# Nanobody design against a Crocinitomicaceae cytidine deaminase

Target, cytidine deaminase: MKKDWSVSYEDFESWKQLDEDDRLLVQAAYEVCENAYAPYSNFKVGASLKMSDGQIITGSNQENVAFPSGLCAERVALFYAGSNFPHLQVNTLCIVAKGPFASPDKLLSPCGACRQVIAQSEDRQENDLRVILVSQNERTMVFTSAKDLLPFAFI

Starting nanobody (VHH): QVQLQESGGGTVQPGGSLKLSCSAAPEPGYRIVTMGWFRQAPGQEREFVAGIYWLSGLPYYADSVKGRFTISRDNAMNAVYLQMNSVKAEDTAVYYCAANALLIRGNVGILSRYWGQGTQVTVSS

A model of the two together, with the target as the first chain:
Amino acid sequence: MKKDWSVSYEDFESWKQLDEDDRLLVQAAYEVCENAYAPYSNFKVGASLKMSDGQIITGSNQENVAFPSGLCAERVALFYAGSNFPHLQVNTLCIVAKGPFASPDKLLSPCGACRQVIAQSEDRQENDLRVILVSQNERTMVFTSAKDLLPFAFI
Amino acid sequence: QVQLQESGGGTVQPGGSLKLSCSAAPEPGYRIVTMGWFRQAPGQEREFVAGIYWLSGLPYYADSVKGRFTISRDNAMNAVYLQMNSVKAEDTAVYYCAANALLIRGNVGILSRYWGQGTQVTVSS
């Protein structure tokens, strides 16, 4: 029997249409892009986390000449939070990027490996992990759960 | 740490104008993300008034002050200003400057909010 899977998400023309708390996450993520180490791609990615106690933690991507040794922005932030605040939940993850070669209509999308990290971060906590993806043309997608980014994640 | 210093409070008649100022002194390693103003009337919770995104310069306002108040910044002085026009009795409050700033430690940052001491604004005839 054929079965269907569907994903619901909010779609905004700009992050400026988000509520005040989410706009702050977007701005913090953009601010930290300047700390990215991206000499190979010049594609700077910033990530911000809203923790269950209200604090905001950020990270930027760190490339490596041995590409598999690099770390995406969301992993930098999520691993820091897991290591330093293992009893807090991550309520929201926001990812933004700045790059020289983005098409206006290209969506910002985490790679499969990063989606698995995001999915397990949600699985290890009680609450869903909201995900905000802000493309370079400002188009903003909000997912209520990491499950929507990786159906049938390896859990 | 980010130290904030407010000035410009005082008494103003209804329909009048007043300008508040706030300067920031961030220590090395701190990067301002937003600056703005909150206010607290007697017996009320502290409420947002106006803010500015530091990277873009884009202002944003609470609905209660839209069209009457204008926030602006001076990048060279690390300062924000709140121009309060057409003031009403309900604008009477202590006004607090606030900043959200990142402490950058390598490839990670932690955002914290910093407050000024407050300045009294009184709207009375």

Residues are numbered sequentially along each chain, without an antibody numbering scheme. All structures and outcomes were computed predictions, and none was tested experimentally.

The site combined a target helix, carrying R23, L24, Q27, E31 and N35, with a strand running from Q55 to S60. In the starting binder, R31 of CDR1 formed a salt bridge with target E31, while Y53 of CDR2 lay against target W15, R23 and Q27. CDR3 followed the strand, with N107, G109 and L111 making backbone hydrogen bonds to target S60, T58 and I56, respectively.

Each trial made substitutions in the template, the best binder so far, and was compared with it.

## Trial 1: L102F and L111I

Together, L102F and L111I scored far below the template. In CDR3, L102 had rested against target E31 and T58, and L111 against target L24 and I56. The variant could not be placed reliably, so no new contacts were available to explain the loss.

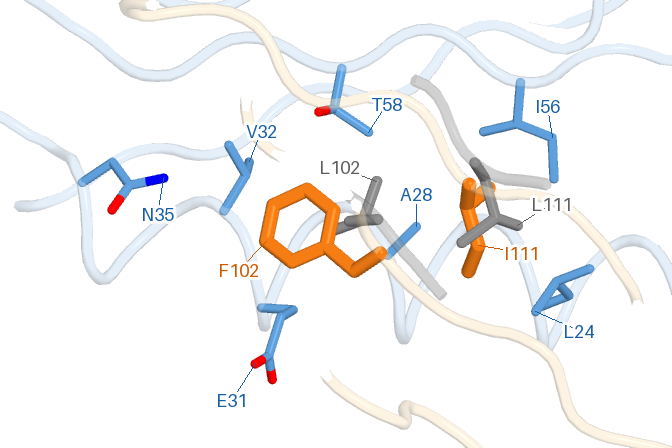
L102F and L111I near target L24, E31, I56 and T58, with old side chains gray, new ones orange and target residues blue. In every panel, a dashed line is a polar contact in that particular model; the text goes by what most predictions agree on, which may be fewer bonds.

## Trial 2: L111I

With L111I alone, predicted binding was greatly reduced, and no dependable pose emerged. Isoleucine is as hydrophobic as leucine but branches closer to the backbone. The space by target L24 and I56 therefore seemed to require a particular shape as well as a nonpolar side chain.

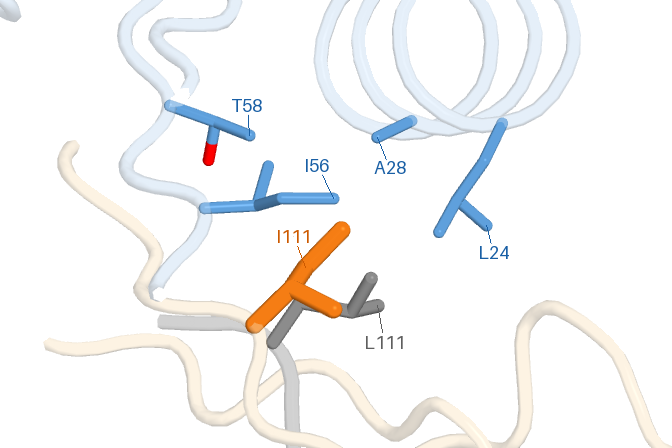
L111I beside target L24, A28, I56 and T58.

## Trial 3: I104L and N107G

I104L with N107G left predicted binding essentially unchanged, and the template was kept. Either side chain at binder position 104 only grazed target V32 and N35. Glycine at 107 gave up the packing against target Q62 and V76 but retained the backbone bond to S60, suggesting that the asparagine side chain was dispensable.

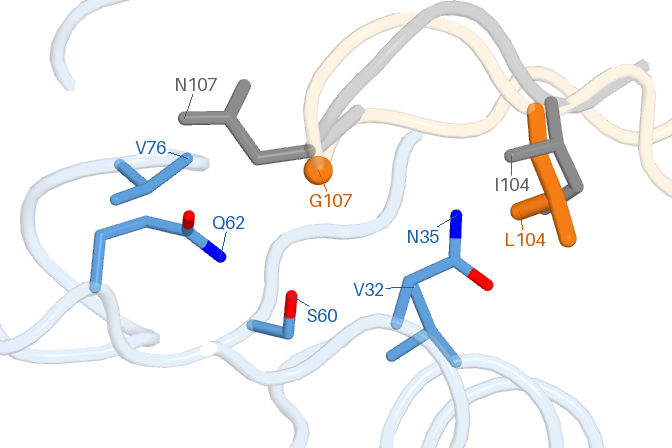
I104L and N107G with target V32, N35, S60, Q62 and V76.

## Trial 4: V33K and L102H

The pair V33K and L102H scored below the template. In CDR1, lysine exchanged valine's contact with target Q27 for a salt bridge to E31, while the histidine hydrogen-bonded to target E31 and T58. Among other shifts, binder R31 lost its bond to target N35. The new polar contacts may not have repaid the cost of shedding water and disturbing their neighbors.

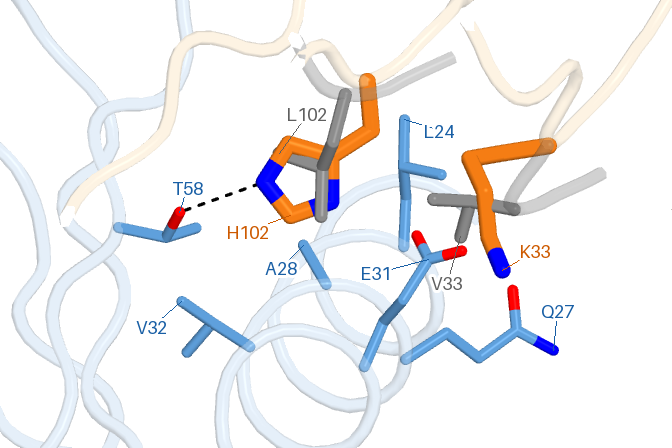
V33K and L102H among target Q27, A28, E31 and T58.

## Trial 5: G109Q

G109Q sharply reduced predicted binding and left the binder's placement uncertain. The glycine backbone had hydrogen-bonded to target T58, midway along the paired segment of CDR3. Such a close approach probably left little room for a side chain.

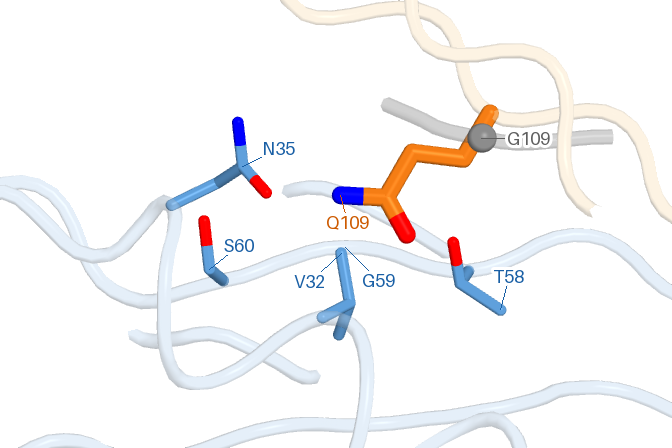
G109Q laid onto the template's pose, near target T58, G59 and S60.

## Trial 6: V108I and L111R

Combining V108I with L111R put the variant far below the template, without a trustworthy pose. Binder V108 had leaned on target Y80. A charged arginine was likely a poor match for the nonpolar target L24 and I56, although the two substitutions were not separated.

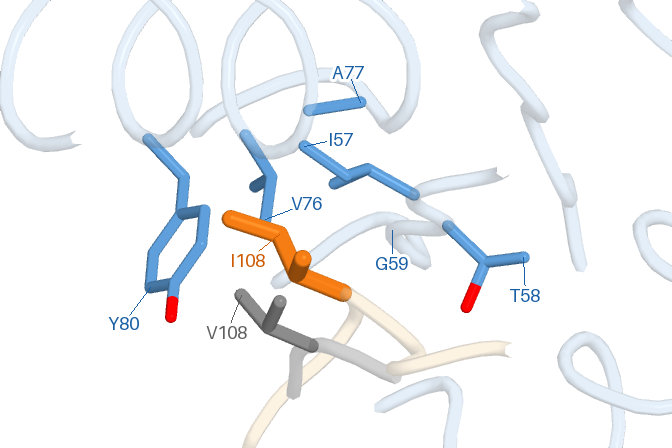
V108I laid onto the template's pose, near target I57, V76 and Y80.

## Trial 7: L55Y and N107G

With L55Y and N107G, predicted binding was greatly improved, and both entered the template. In CDR2, L55 had scarcely reached the target, whereas tyrosine packed against target Y30, E31 and K98 and made a backbone hydrogen bond to E31. Binder G107 kept its bond to target S60. The neutral result of trial 3, which included N107G, pointed to the aromatic ring as the likelier source of the gain, but L55Y was never tested alone.

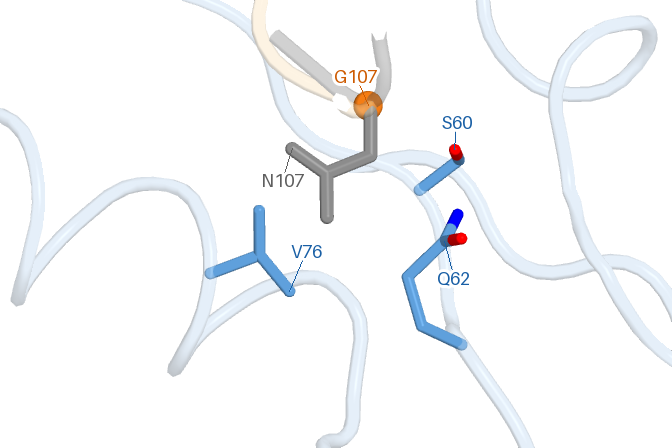
N107G beside target S60, Q62 and V76.

## Trial 8: R31Y

R31Y scored below the new template. Arginine had packed against target E31 and E34, with a salt bridge to E31 and a hydrogen bond to N35. Tyrosine retained only the packing against E31, so this acidic stretch of helix appeared to prefer a long, positively charged partner.

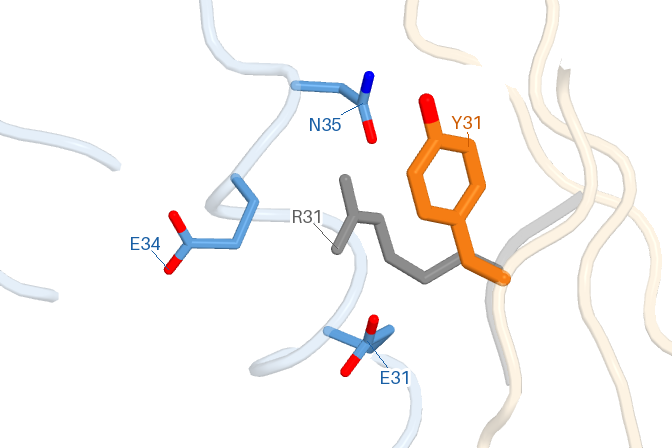
R31Y facing target E31, E34 and N35.

## Trial 9: S56T

The substitution S56T reduced predicted binding. This CDR2 serine had touched target W15 and formed both backbone and side-chain hydrogen bonds with target Q27. Threonine stayed against W15 but lost the bonds, perhaps because its extra methyl group disturbed their geometry.

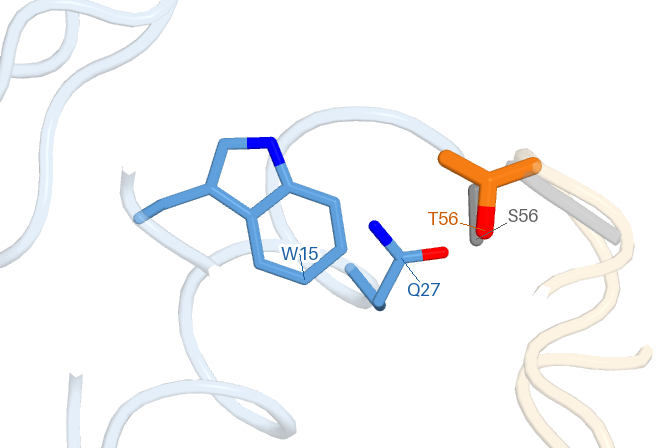
S56T with target W15 and Q27.

## Trial 10: L102F and I104Q

A variant carrying L102F and I104Q scored far below the template. Phenylalanine lay against target E31 and V32 instead of T58, and glutamine added a hydrogen bond to target N35. Binder R31 also lost its packing against target E31, hinting that the ring crowded that part of the helix.

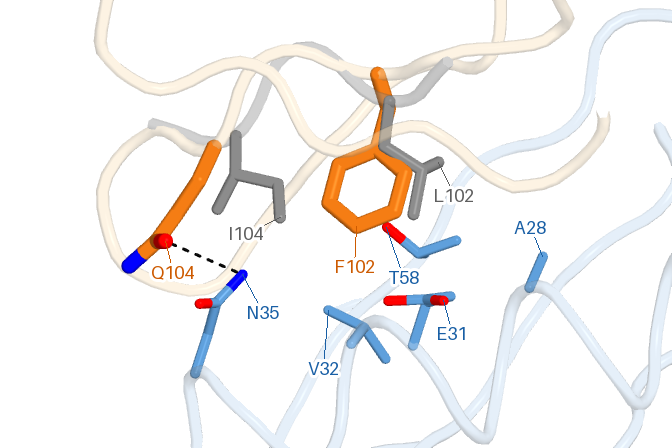
L102F and I104Q near target E31, V32, N35 and T58.

## Trial 11: W54Y and Y55D

After W54Y and Y55D, predicted binding was greatly reduced. Binder position 54 went from a marginal contact to no consistent one. Aspartate at 55 lost the packing against target Y30, E31 and K98, and binder S56 let go of target W15 and Q27. Replacing a broad ring with a negative charge near target E31 plausibly did the most harm, though W54Y may have contributed.

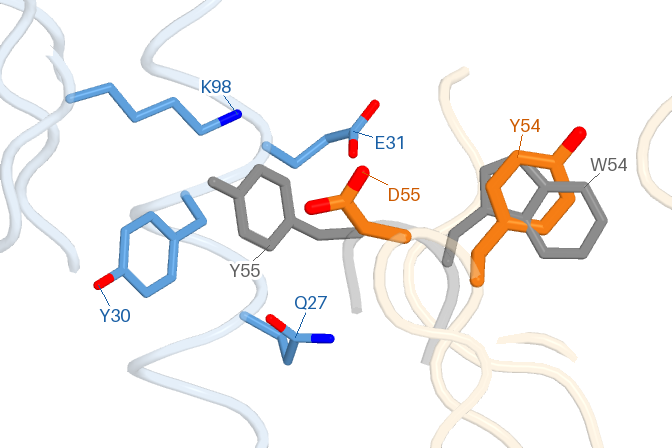
W54Y and Y55D with target Q27, Y30, E31 and K98.

## Trial 12: L111G

L111G scored far below the template. The backbone bond to target I56 survived, but the packing against target L24 and I56 disappeared. Taken with the isoleucine and arginine variants, this suggested that the position depended on leucine's nonpolar bulk and shape.

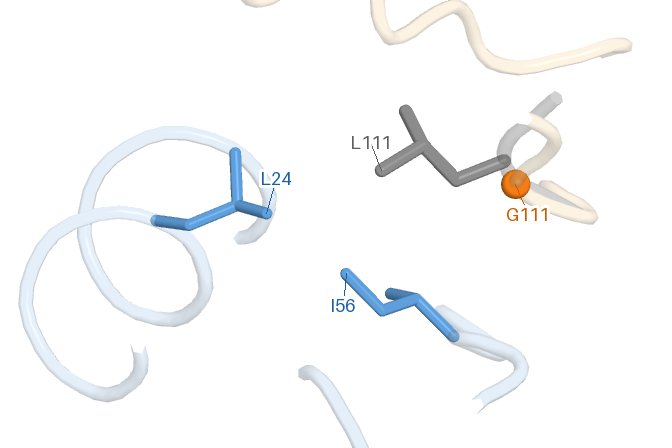
L111G beside target L24 and I56.

## Trial 13: I104Q

On its own, I104Q reduced predicted binding. Glutamine kept the packing against target N35 and added a hydrogen bond to it, so the contacts did not explain the result. The loss was smaller than in trial 10, implying that L102F had added harm there.

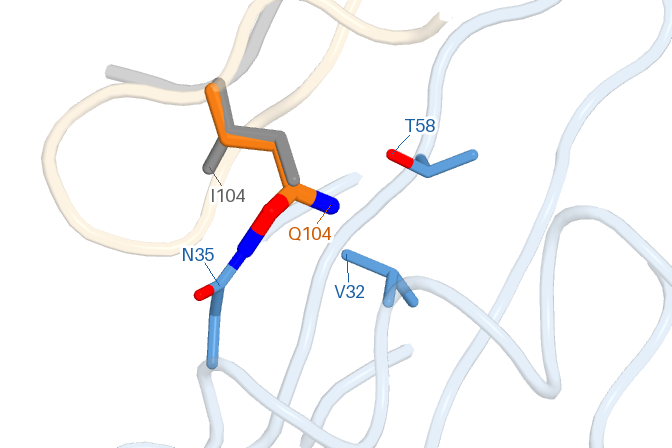
I104Q near target V32, N35 and T58.

## Trial 14: R31Y and G109L

R31Y with G109L scored far below the template and yielded no reliable complex. R31Y alone had caused a milder loss, which implicated G109L. Like glutamine, leucine probably could not fit where the binder backbone met target T58.

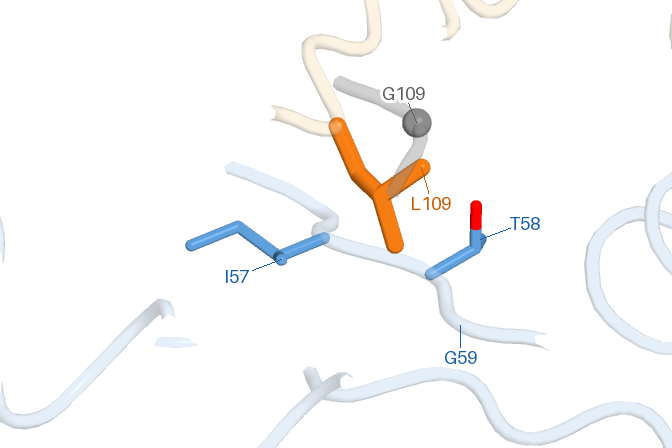
G109L laid onto the template's pose, beside target I57, T58 and G59.

## Trial 15: N100Q

N100Q improved predicted binding and was carried into the template. This CDR3 asparagine had been only brushing target L24, whereas glutamine packed against it. The additional methylene group apparently supplied the reach while preserving the amide.

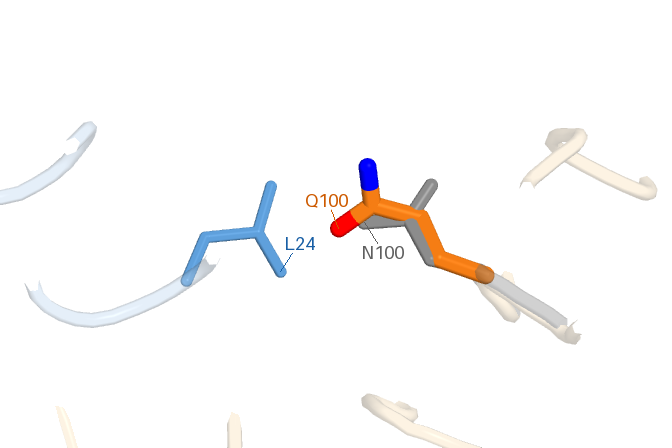
N100Q beside target L24.

## Trial 16: Y55W

With Y55W, predicted binding was about unchanged, and tyrosine stayed in the template. Tryptophan preserved the packing against target Y30 and E31 and the backbone bond to E31, while trading target K98 for Q27. Either large aromatic ring seemed able to cover this surface.

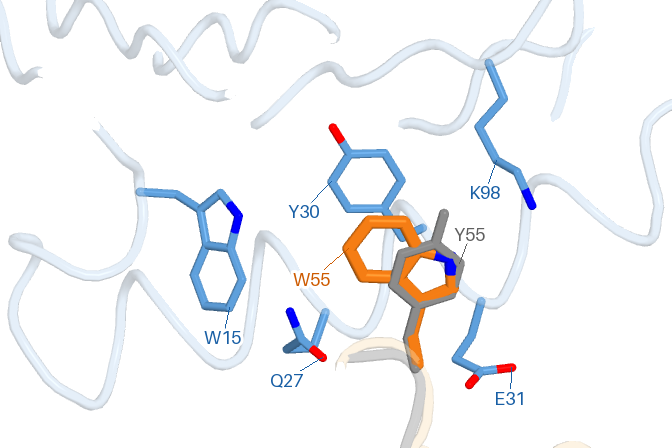
Y55W among target Q27, Y30, E31 and K98.

## Trial 17: R31N and G107Y

Together, R31N and G107Y greatly reduced predicted binding, leaving the pose unresolved. Asparagine lacks the charge for a salt bridge to target E31, and tyrosine may have obstructed the backbone pairing with target S60. Their separate effects remained unknown.

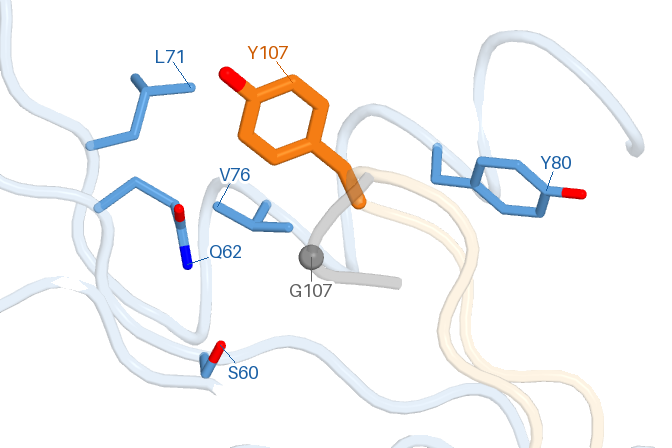
G107Y laid onto the template's pose, near target S60, Q62, V76 and Y80.

## Trial 18: I32T and L102F

The combination of I32T and L102F scored below the template. Binder position 32 only skimmed target E31 before and after. Phenylalanine kept the contact with target T58 and added E31 and V32, but binder R31 lost its salt bridge, and binder V33 and Y53 lost packing against the helix. Crowding by the ring was again plausible, though I32T could also have shifted CDR1.

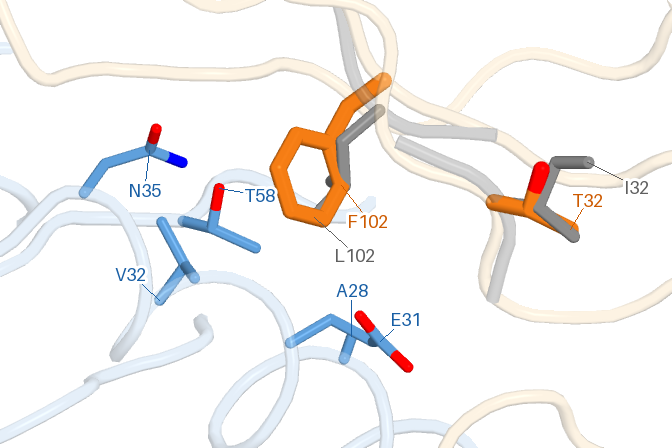
I32T and L102F near target E31, V32 and T58.

## The final design

The best design came from trial 15. It carried L55Y, N100Q and N107G, scored far above the starting nanobody and had a confidently predicted interface.

Final sequence: QVQLQESGGGTVQPGGSLKLSCSAAPEPGYRIVTMGWFRQAPGQEREFVAGIYWYSGLPYYADSVKGRFTISRDNAMNAVYLQMNSVKAEDTAVYYCAAQALLIRGGVGILSRYWGQGTQVTVSS

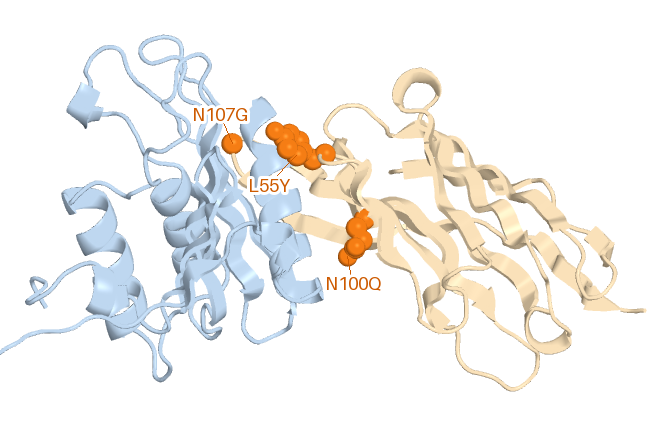
The final complex, with the target pale blue, the binder pale orange and the side chains from L55Y, N100Q and N107G as orange spheres.

## What this target wanted from a binder

Along the target strand, the predictions favored backbone pairing through binder positions 107, 109 and 111. Glycine sufficed at 107 and appeared necessary at 109, while 111 called for leucine against target L24 and I56. Binder V108 and I110 supplied nonpolar contact with target Y80, and glutamine at 100 reached target L24.

Along the helix, they favored arginine at binder position 31 opposite target E31, a large aromatic residue at 55 against target Y30 and E31, and serine at 56 to hydrogen-bond with target Q27.

They argued against bulky side chains at binder position 109, glutamine at 104 and, less cleanly, rings at 102. Even the conservative substitutions L111I and S56T reduced predicted binding, and an added hydrogen bond or salt bridge was no guarantee of a better design.